The starting design is a helical minibinder of 93 residues, and it has no well-defined resting place on its target, N-acetylglutamate synthase from Robiginitomaculaceae. Every structure and every verdict on binding here comes from computation, not from experiment.

The target sequence, which may be one domain of the enzyme, is: MKLSLDNRVFIPVENSDNGVVSSKTRFHFWQQGIVFYADYFGGDVREGHIIGQFNDNGHGEMLYHCLTTDRDLKAGKATAKFSENQDGRLVMDLDWQWISGDESQGVSRYEEITDQELMKCPVP

The binder starts as: SVEELRRKYAGTSVGFIFNIIKYLLAELLRESKEEMEGKSKEEKEKIKEEARKKAEEYINTVFEIHKEYITKEQQKEIKEAFMKAFNEVLAEV

Co-folded model of the target and the binder:
Amino acid sequence: MKLSLDNRVFIPVENSDNGVVSSKTRFHFWQQGIVFYADYFGGDVREGHIIGQFNDNGHGEMLYHCLTTDRDLKAGKATAKFSENQDGRLVMDLDWQWISGDESQGVSRYEEITDQELMKCPVP
Amino acid sequence: SVEELRRKYAGTSVGFIFNIIKYLLAELLRESKEEMEGKSKEEKEKIKEEARKKAEEYINTVFEIHKEYITKEQQKEIKEAFMKAFNEVLAEV
Repeated sequence: MKLSLDNRVFIPVENSDNGVVSSKTRFHFWQQGIVFYADYFGGDVREGHIIGQFNDNGHGEMLYHCLTTDRDLKAGKATAKFSENQDGRLVMDLDWQWISGDESQGVSRYEEITDQELMKCPVP
Repeated sequence: SVEELRRKYAGTSVGFIFNIIKYLLAELLRESKEEMEGKSKEEKEKIKEEARKKAEEYINTVFEIHKEYITKEQQKEIKEAFMKAFNEVLAEV
């Protein structure tokens, strides 16, 4: 079955130290064809946006940017690999690099959450 | 309007709550539109009514969970804006 990110919400569960996202950051995706988009916010992220696409291997490639709570503008790129955990939830593994700033690299892992879990997310 | 409120509360605790509601209602709209594909006018109206009830339930639940961060006046303002926009979208389906 073809993978769809449409209307799915992810939270980070593992991050490199040099990222700005935290367990309080939520990623809300939608998709049109092979192109996907997201908005993200929470933690140190005041407002963030993603545009990306699936390649022929089913991996994603994306550009992201955000305004942090400290009013810094940041931008980066990532590749994404998808899998399912034992609960049947999507898992997204990013290999990312900042385009802005020190251009450092990192990895992160995100897991899909339910609507009930989204409702209960702590207010930062 | 929804956009006016988004700007008003951007970067605040209330804005965070606003964004949770926005994404929940967007998901509900997508699911409801899918359910209505190929349905009769009468079946669509039933689906729309259930969607409106669910939207109000989501909004009220989120406000209750986070009531210490949002005043009753802000809740009323936000709920009215979201329900108006939600109903306008449903009317076009």

Each mutant is built on the best design so far, called the reference, and compared with it. All edits are in the binder.

The first mutant makes three edits on helix 2, N19L, Y23S and E27R, and should they be adopted, the target is predicted to be held more tightly. The binder now settles into a pose. L19 lies against target F41, S23 hydrogen-bonds to target H28, and R27 forms a salt bridge with target D115. A leucine suits an aromatic neighbor and an arginine suits an acidic one, but the credit cannot be divided among the three. This mutant becomes the reference.

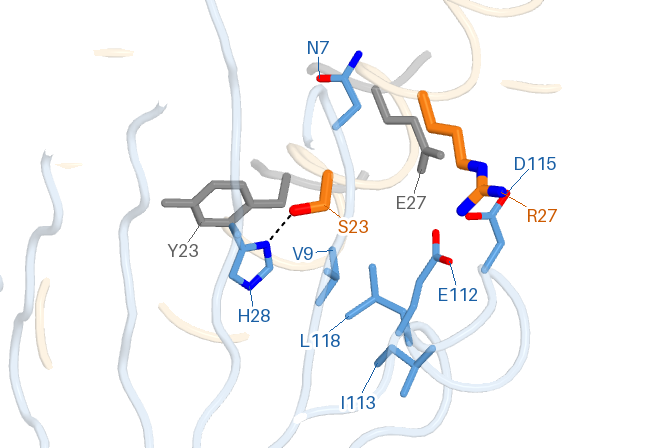
E27R and Y23S near target N7, V9, H28, D115 and L118, with old side chains in gray, new ones in orange and target residues in blue. Here and below, any dashes link polar atoms that lie close in one sampled model; the text counts only contacts that most of the models share.

The predicted effect of F16L, also on helix 2, is favorable for binding. The phenylalanine touches target R26, F41, C121, V123 and P124, while the leucine keeps only F41 and V123. Binder S13 moves its hydrogen bond from the backbone of target P124 to that of V123, binder Y69 comes to rest on target P124, and binder R30 loses a hydrogen bond to the backbone of target D6. Removing the ring may let the neighboring residues seat better. F16L is carried forward.

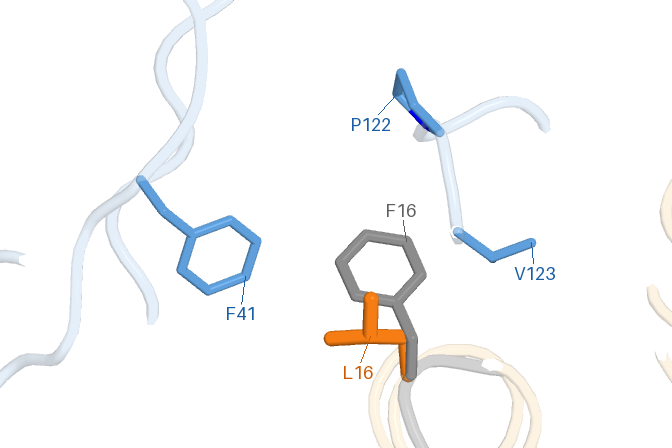
F16L beside target F41, P122 and V123, with the old binder laid onto the new pose.

With S23M and K44R, the modelled hold of the binder on the target tightens greatly. In the reference, S23 offers just a hydrogen bond to the backbone of target N7. The long, flexible, nonpolar methionine spreads across target V9, R26, H28, F41 and L118, and binder R27 gains contacts with target N7 and V9. Position 44, on helix 3, makes no lasting contact as either lysine or arginine, so M23 is the likelier cause, though it is not tested alone. Both edits enter the reference.

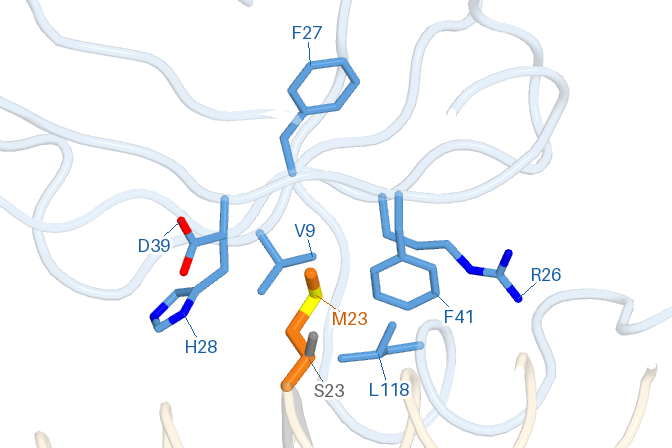
S23M among target V9, R26, H28, F41 and L118, with the old binder laid onto the new pose.

Scoring R27Y with I65V suggests much poorer binding to the target. R27 had been hydrogen-bonding to target N7, lying along V9 and H28, and pairing with D115, while I65 on helix 3 covered target M119 and K120. The mutant has no reliable pose at all. Tyrosine lacks the positive charge and valine has a shorter reach, and either could contribute. The reference stays.

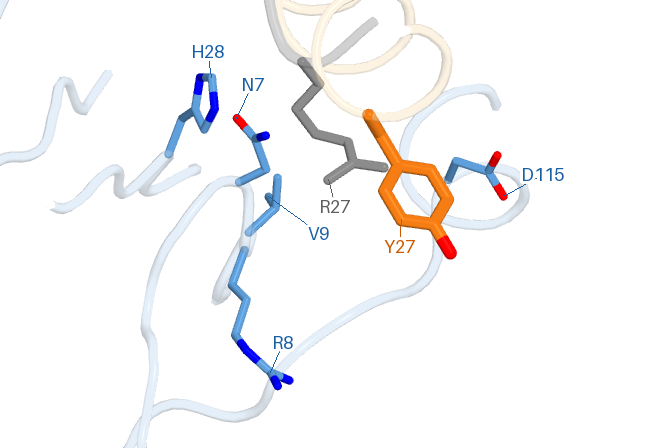
R27Y with target N7, R8, V9, H28 and D115.

Should Y58K be adopted on helix 3, the target is expected to be held about equally tightly. The tyrosine hydrogen-bonds to target D115 and rests on both it and M119. The lysine makes a salt bridge with D115 and still touches M119. One polar partner for the aspartate seems to be as good as the other, and the reference keeps its tyrosine.

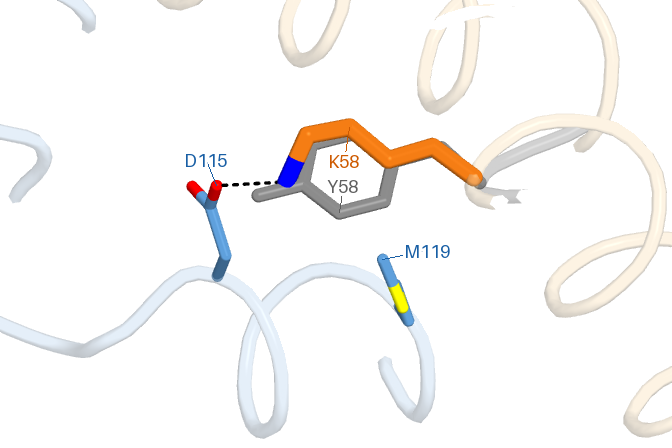
Y58K next to target D115 and M119.

For I20F, the computed effect is strongly unfavorable for binding. The isoleucine, on helix 2, sits against target R26, F41 and L118, and with phenylalanine in its place the binder no longer finds a dependable pose. The site is largely nonpolar, so the trouble is probably the size and rigidity of the ring. The edit is dropped.

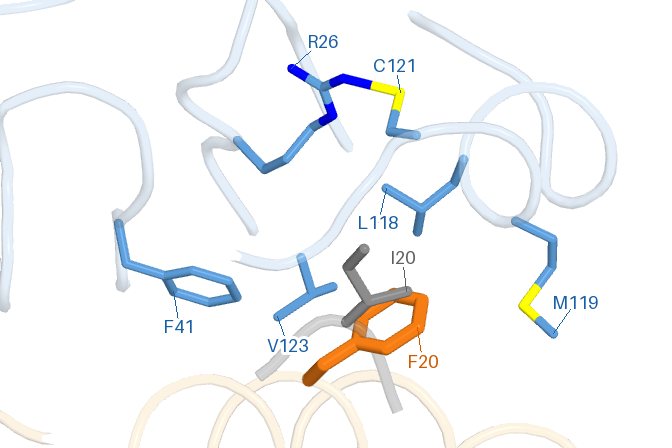
I20F near target R26, F41, L118, M119, C121 and V123.

With L16E and Y58K together, the predicted hold on the target tightens. Position 16 trades target F41 for K24 while keeping V123, and K58 again pairs with target D115. Binder R6, on helix 1, now reaches target R46, and binder S13 hydrogen-bonds to the backbone of target V123, although binder I20 leaves target F41. Since Y58K alone makes little difference to the same reference, the gain probably comes from L16E or from the combination. A glutamate may like the positive charge of target K24, but no salt bridge is seen. Both edits are kept in the new reference.

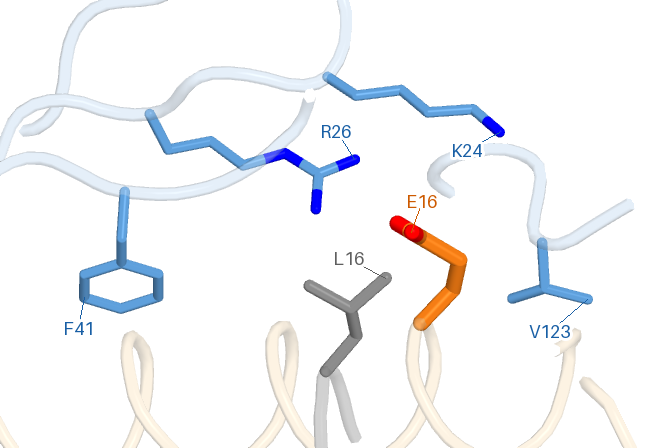
L16E with target K24, R26, F41 and V123.

Scoring R27D suggests far weaker binding. The aspartate still hydrogen-bonds to target N7, but it no longer touches V9 or H28, and it puts a negative charge near D115 where the arginine had a salt bridge. Binder R6 and S13 also lose their hydrogen bonds. This single edit shows that position 27 matters, most likely through both charge and length. R27 stays.

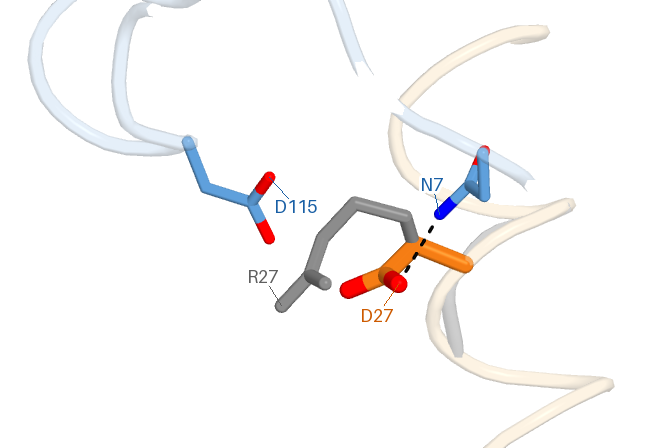
R27D beside target N7 and D115, with the old binder laid onto the new pose.

Should I20Y, R27A and E31Q be adopted, the target is predicted to be held much more weakly. Y20 goes beyond the isoleucine's contact with target L118, adding F41, C121 and a hydrogen bond to the backbone of P122. A27 only touches target N7, giving up the hydrogen bonds, V9, H28 and the bridge to D115. Binder position 31 just grazes target N7 before and after. The loss fits the earlier results at both 20 and 27, and the tyrosine's extra contacts do not rescue the mutant, which is set aside.

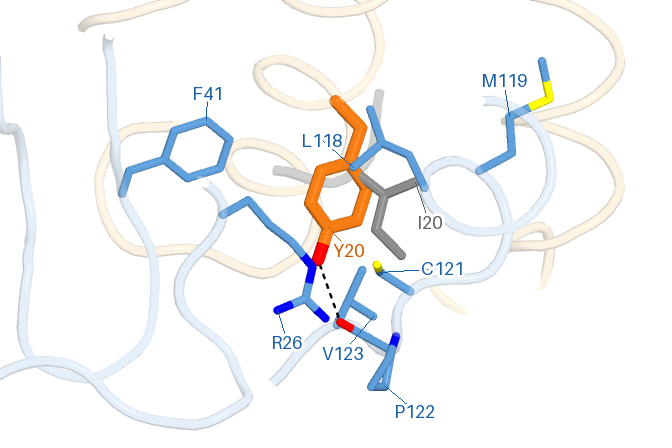
I20Y among target F41, L118, C121, P122 and V123.

The combination E16R, K22N and R27Y is computed to be very unfavorable for binding. The pose shifts. Y27 leaves target D115 and hydrogen-bonds instead to target E112 and the backbone of V9. R16 exchanges target K24 for F41, and N22 loses the contact that the lysine made with target F41. Losing the arginine at 27 plausibly unseats the helix, but the other two edits may share the cost. None is carried forward.

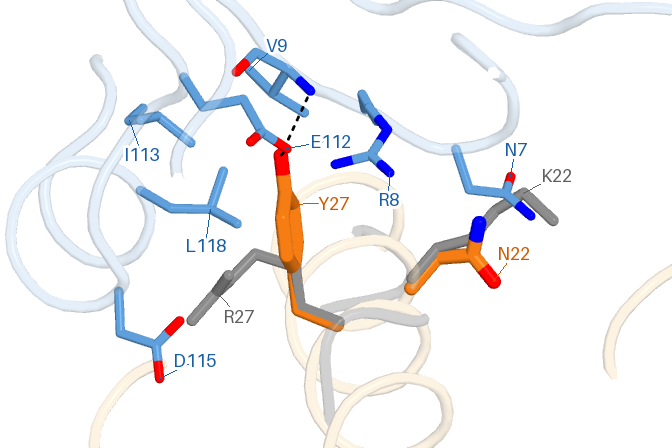
R27Y and K22N with target N7, R8, V9, E112 and D115, the old binder laid onto the new pose.

With E34T and K58E, the modelled hold on the target is essentially unchanged. T34, on helix 2, removes a negative charge near target D6 and only brushes that residue. E58 replaces the salt bridge to target D115 with like charges close together, yet still rests on M119. The two edits could offset each other, or the charge at 58 may simply matter little, as the result for Y58K also allows. The reference stands.

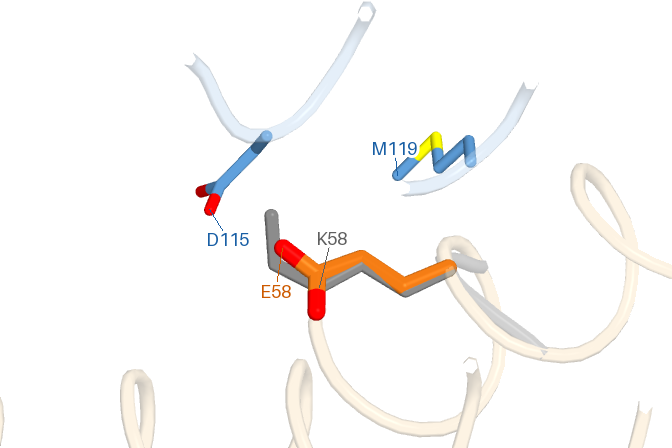
K58E next to target D115 and M119.

Scoring S13A suggests about the same binding to the target. The alanine, on helix 2, keeps the serine's contact with target V123 but cannot make its hydrogen bond to that residue's backbone. The bond appears dispensable, so its coming and going in other mutants is a weak explanation for their outcomes. The reference keeps S13.

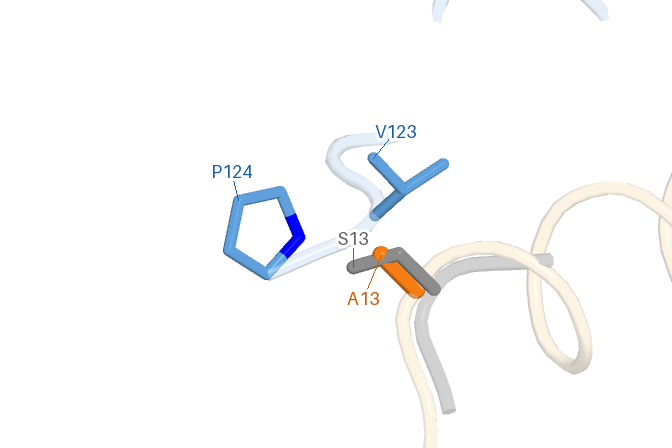
S13A beside target V123 and P124.

Should R6A, E16Y and R30K be adopted, the target is expected to be held far more weakly. A6 loses the arginine's contact and hydrogen bond with target R46. Y16 leaves target K24 and lies on G42, V123 and P124. K30, on helix 2, keeps the salt bridge to target D6 and the contact with N7, but not the one with target W30, whose ring may suit arginine's flat end better. Any of the three could be responsible, and all are dropped.

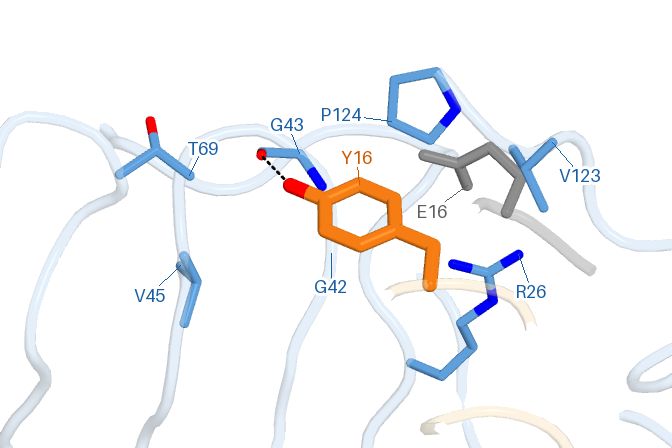
E16Y near target R26, G42, V45, V123 and P124.

The predicted effect of E16Q, R30Y and E34D is markedly unfavorable for binding. Q16 keeps target V123 but loses K24. Y30 still touches target N7 and W30, though its link to D6 is now a hydrogen bond instead of a salt bridge. D34 makes no lasting contact. The shapes at 16 are similar and the contacts at 30 largely survive, which points to the lost charges without proving either one. The reference is retained.

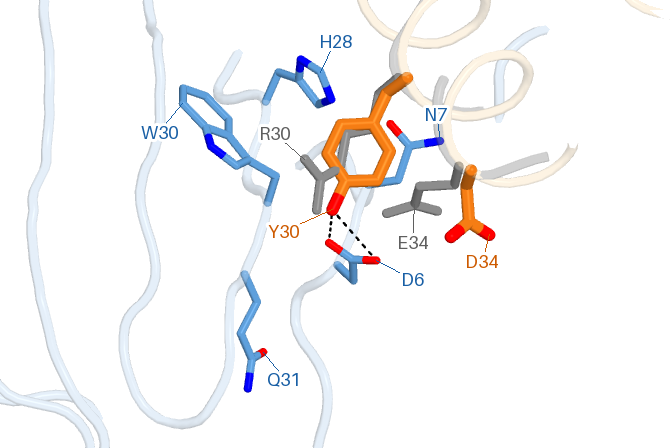
R30Y and E34D with target D6, N7, H28, W30 and Q31.

With M23I, the computed hold on the target loosens sharply. The isoleucine keeps target V9, H28 and L118 but misses R26 and F41, and binder R6 comes away from target R46. Both side chains are nonpolar and similar in volume, so shape is the likely issue: isoleucine branches close to the backbone and cannot stretch across the site as methionine does. M23 stays.

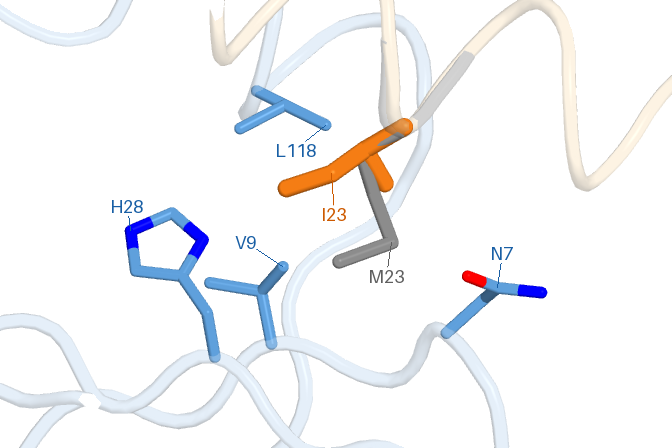
M23I near target N7, V9, H28 and L118, with the old binder laid onto the new pose.

Scoring M23F, R27M and I65V suggests much poorer binding. F23 touches target R26, F27, F41 and L118 but abandons V9 and H28, roughly the opposite trade to isoleucine's. M27 keeps the arginine's contacts with target V9 and H28, yet loses the bridge to D115 and the hydrogen bond to the backbone of N7. V65 keeps target K120 and loses M119. Each edit gives something up, so none can be singled out, and the reference is unchanged.

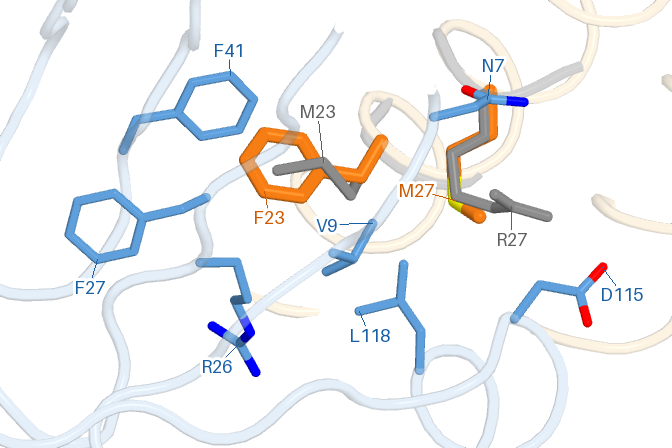
M23F and R27M among target N7, V9, R26, F27, F41, D115 and L118.

Should L19V, H66W and Y69V be adopted, the target is predicted to be held more weakly. V19 still meets target F41. On helix 3, W66 keeps the histidine's hydrogen bond to the backbone of target M119 and its contact with V123, and adds K120 and P122. V69 no longer reaches target V123 and P124, which the tyrosine covered. That loss may outweigh what the tryptophan adds, though the edits are not separated. The mutant is not kept.

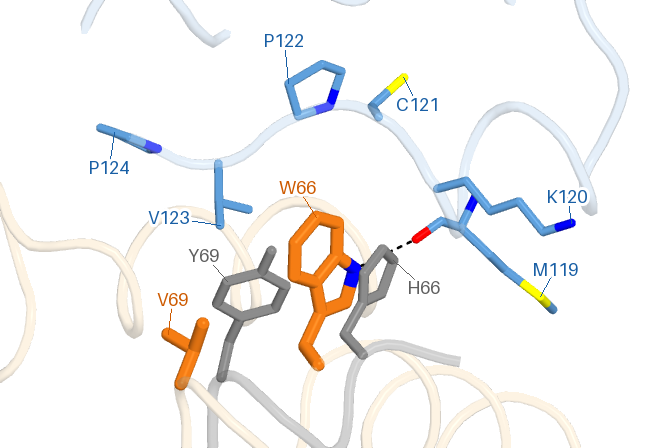
H66W and Y69V along target M119 to P124.

For E16A, R30K and K54A, the expected effect is strongly unfavorable for binding. A16 touches target F41, V123 and P124 but not K24. K30 keeps only target N7, losing both the bridge to D6 and the contact with W30. Binder position 54, on helix 3, has no stable contact either way. Once more, changing 16 and 30 together is costly, and their shares remain unknown. The reference stays.

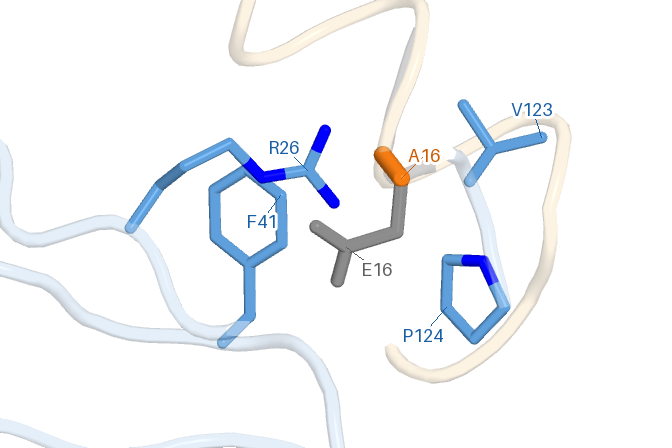
E16A with target R26, F41, V123 and P124, the old binder laid onto the new pose.

With L19F, R27L and I65Y, the modelled hold on the target loosens greatly. F19 still lies on target F41, and Y65 on target M119 and K120. L27 touches target N7, V9 and H28, but it cannot pair with D115 or make the arginine's hydrogen bond to the backbone of N7. Binder R6 also leaves target R46. Nonpolar contact alone seems insufficient at 27, although the two new rings may add to the loss. These edits are dropped.

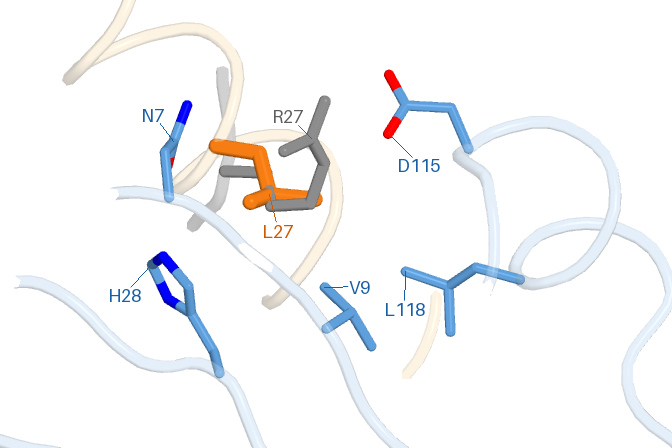
R27L beside target N7, V9, H28, D115 and L118.

The best design overall is the reference set by L16E and Y58K. Relative to the start it carries F16E, N19L, Y23M, E27R, K44R and Y58K, has a well-defined modelled interface, and is predicted to bind far better.

Its sequence is: SVEELRRKYAGTSVGEIFLIIKMLLARLLRESKEEMEGKSKEEREKIKEEARKKAEEKINTVFEIHKEYITKEQQKEIKEAFMKAFNEVLAEV

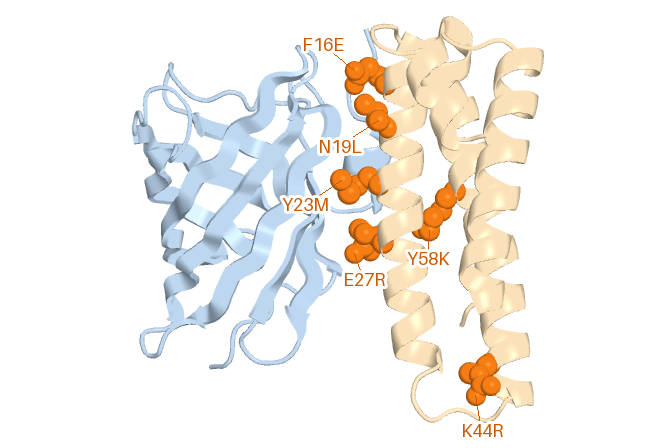
The whole final complex, with the target in pale blue, the binder in pale orange and the side chains that differ from the start as orange spheres.

The predictions favor a binder that lays helix 2 across the target's strand residues V9, R26, H28 and F41, with helix 3 covering target D115 to P124. The clearest demands fall on binder positions 20, 23 and 27. Position 23 wants a long, flexible, nonpolar side chain, with methionine preferred to isoleucine or, less certainly, to serine or phenylalanine. Position 27 wants arginine, which joins target N7, V9, H28 and D115; every mutant replacing it is predicted to bind much more weakly. Position 20 wants a compact aliphatic residue such as isoleucine against target L118.

Around that center, with evidence mostly from combined edits, the predictions favor binder E16 near target K24, binder R30 against target D6 and W30, and binder L19, I65 and Y69 on target F41, M119 and V123 respectively. Binder position 13 accepts serine or alanine, and 58 tolerates several long side chains that rest on target M119. The things to avoid are an acid at 27, an aromatic ring at 16 or 20, early branching at 23, and the assumption that more contacts mean tighter predicted binding.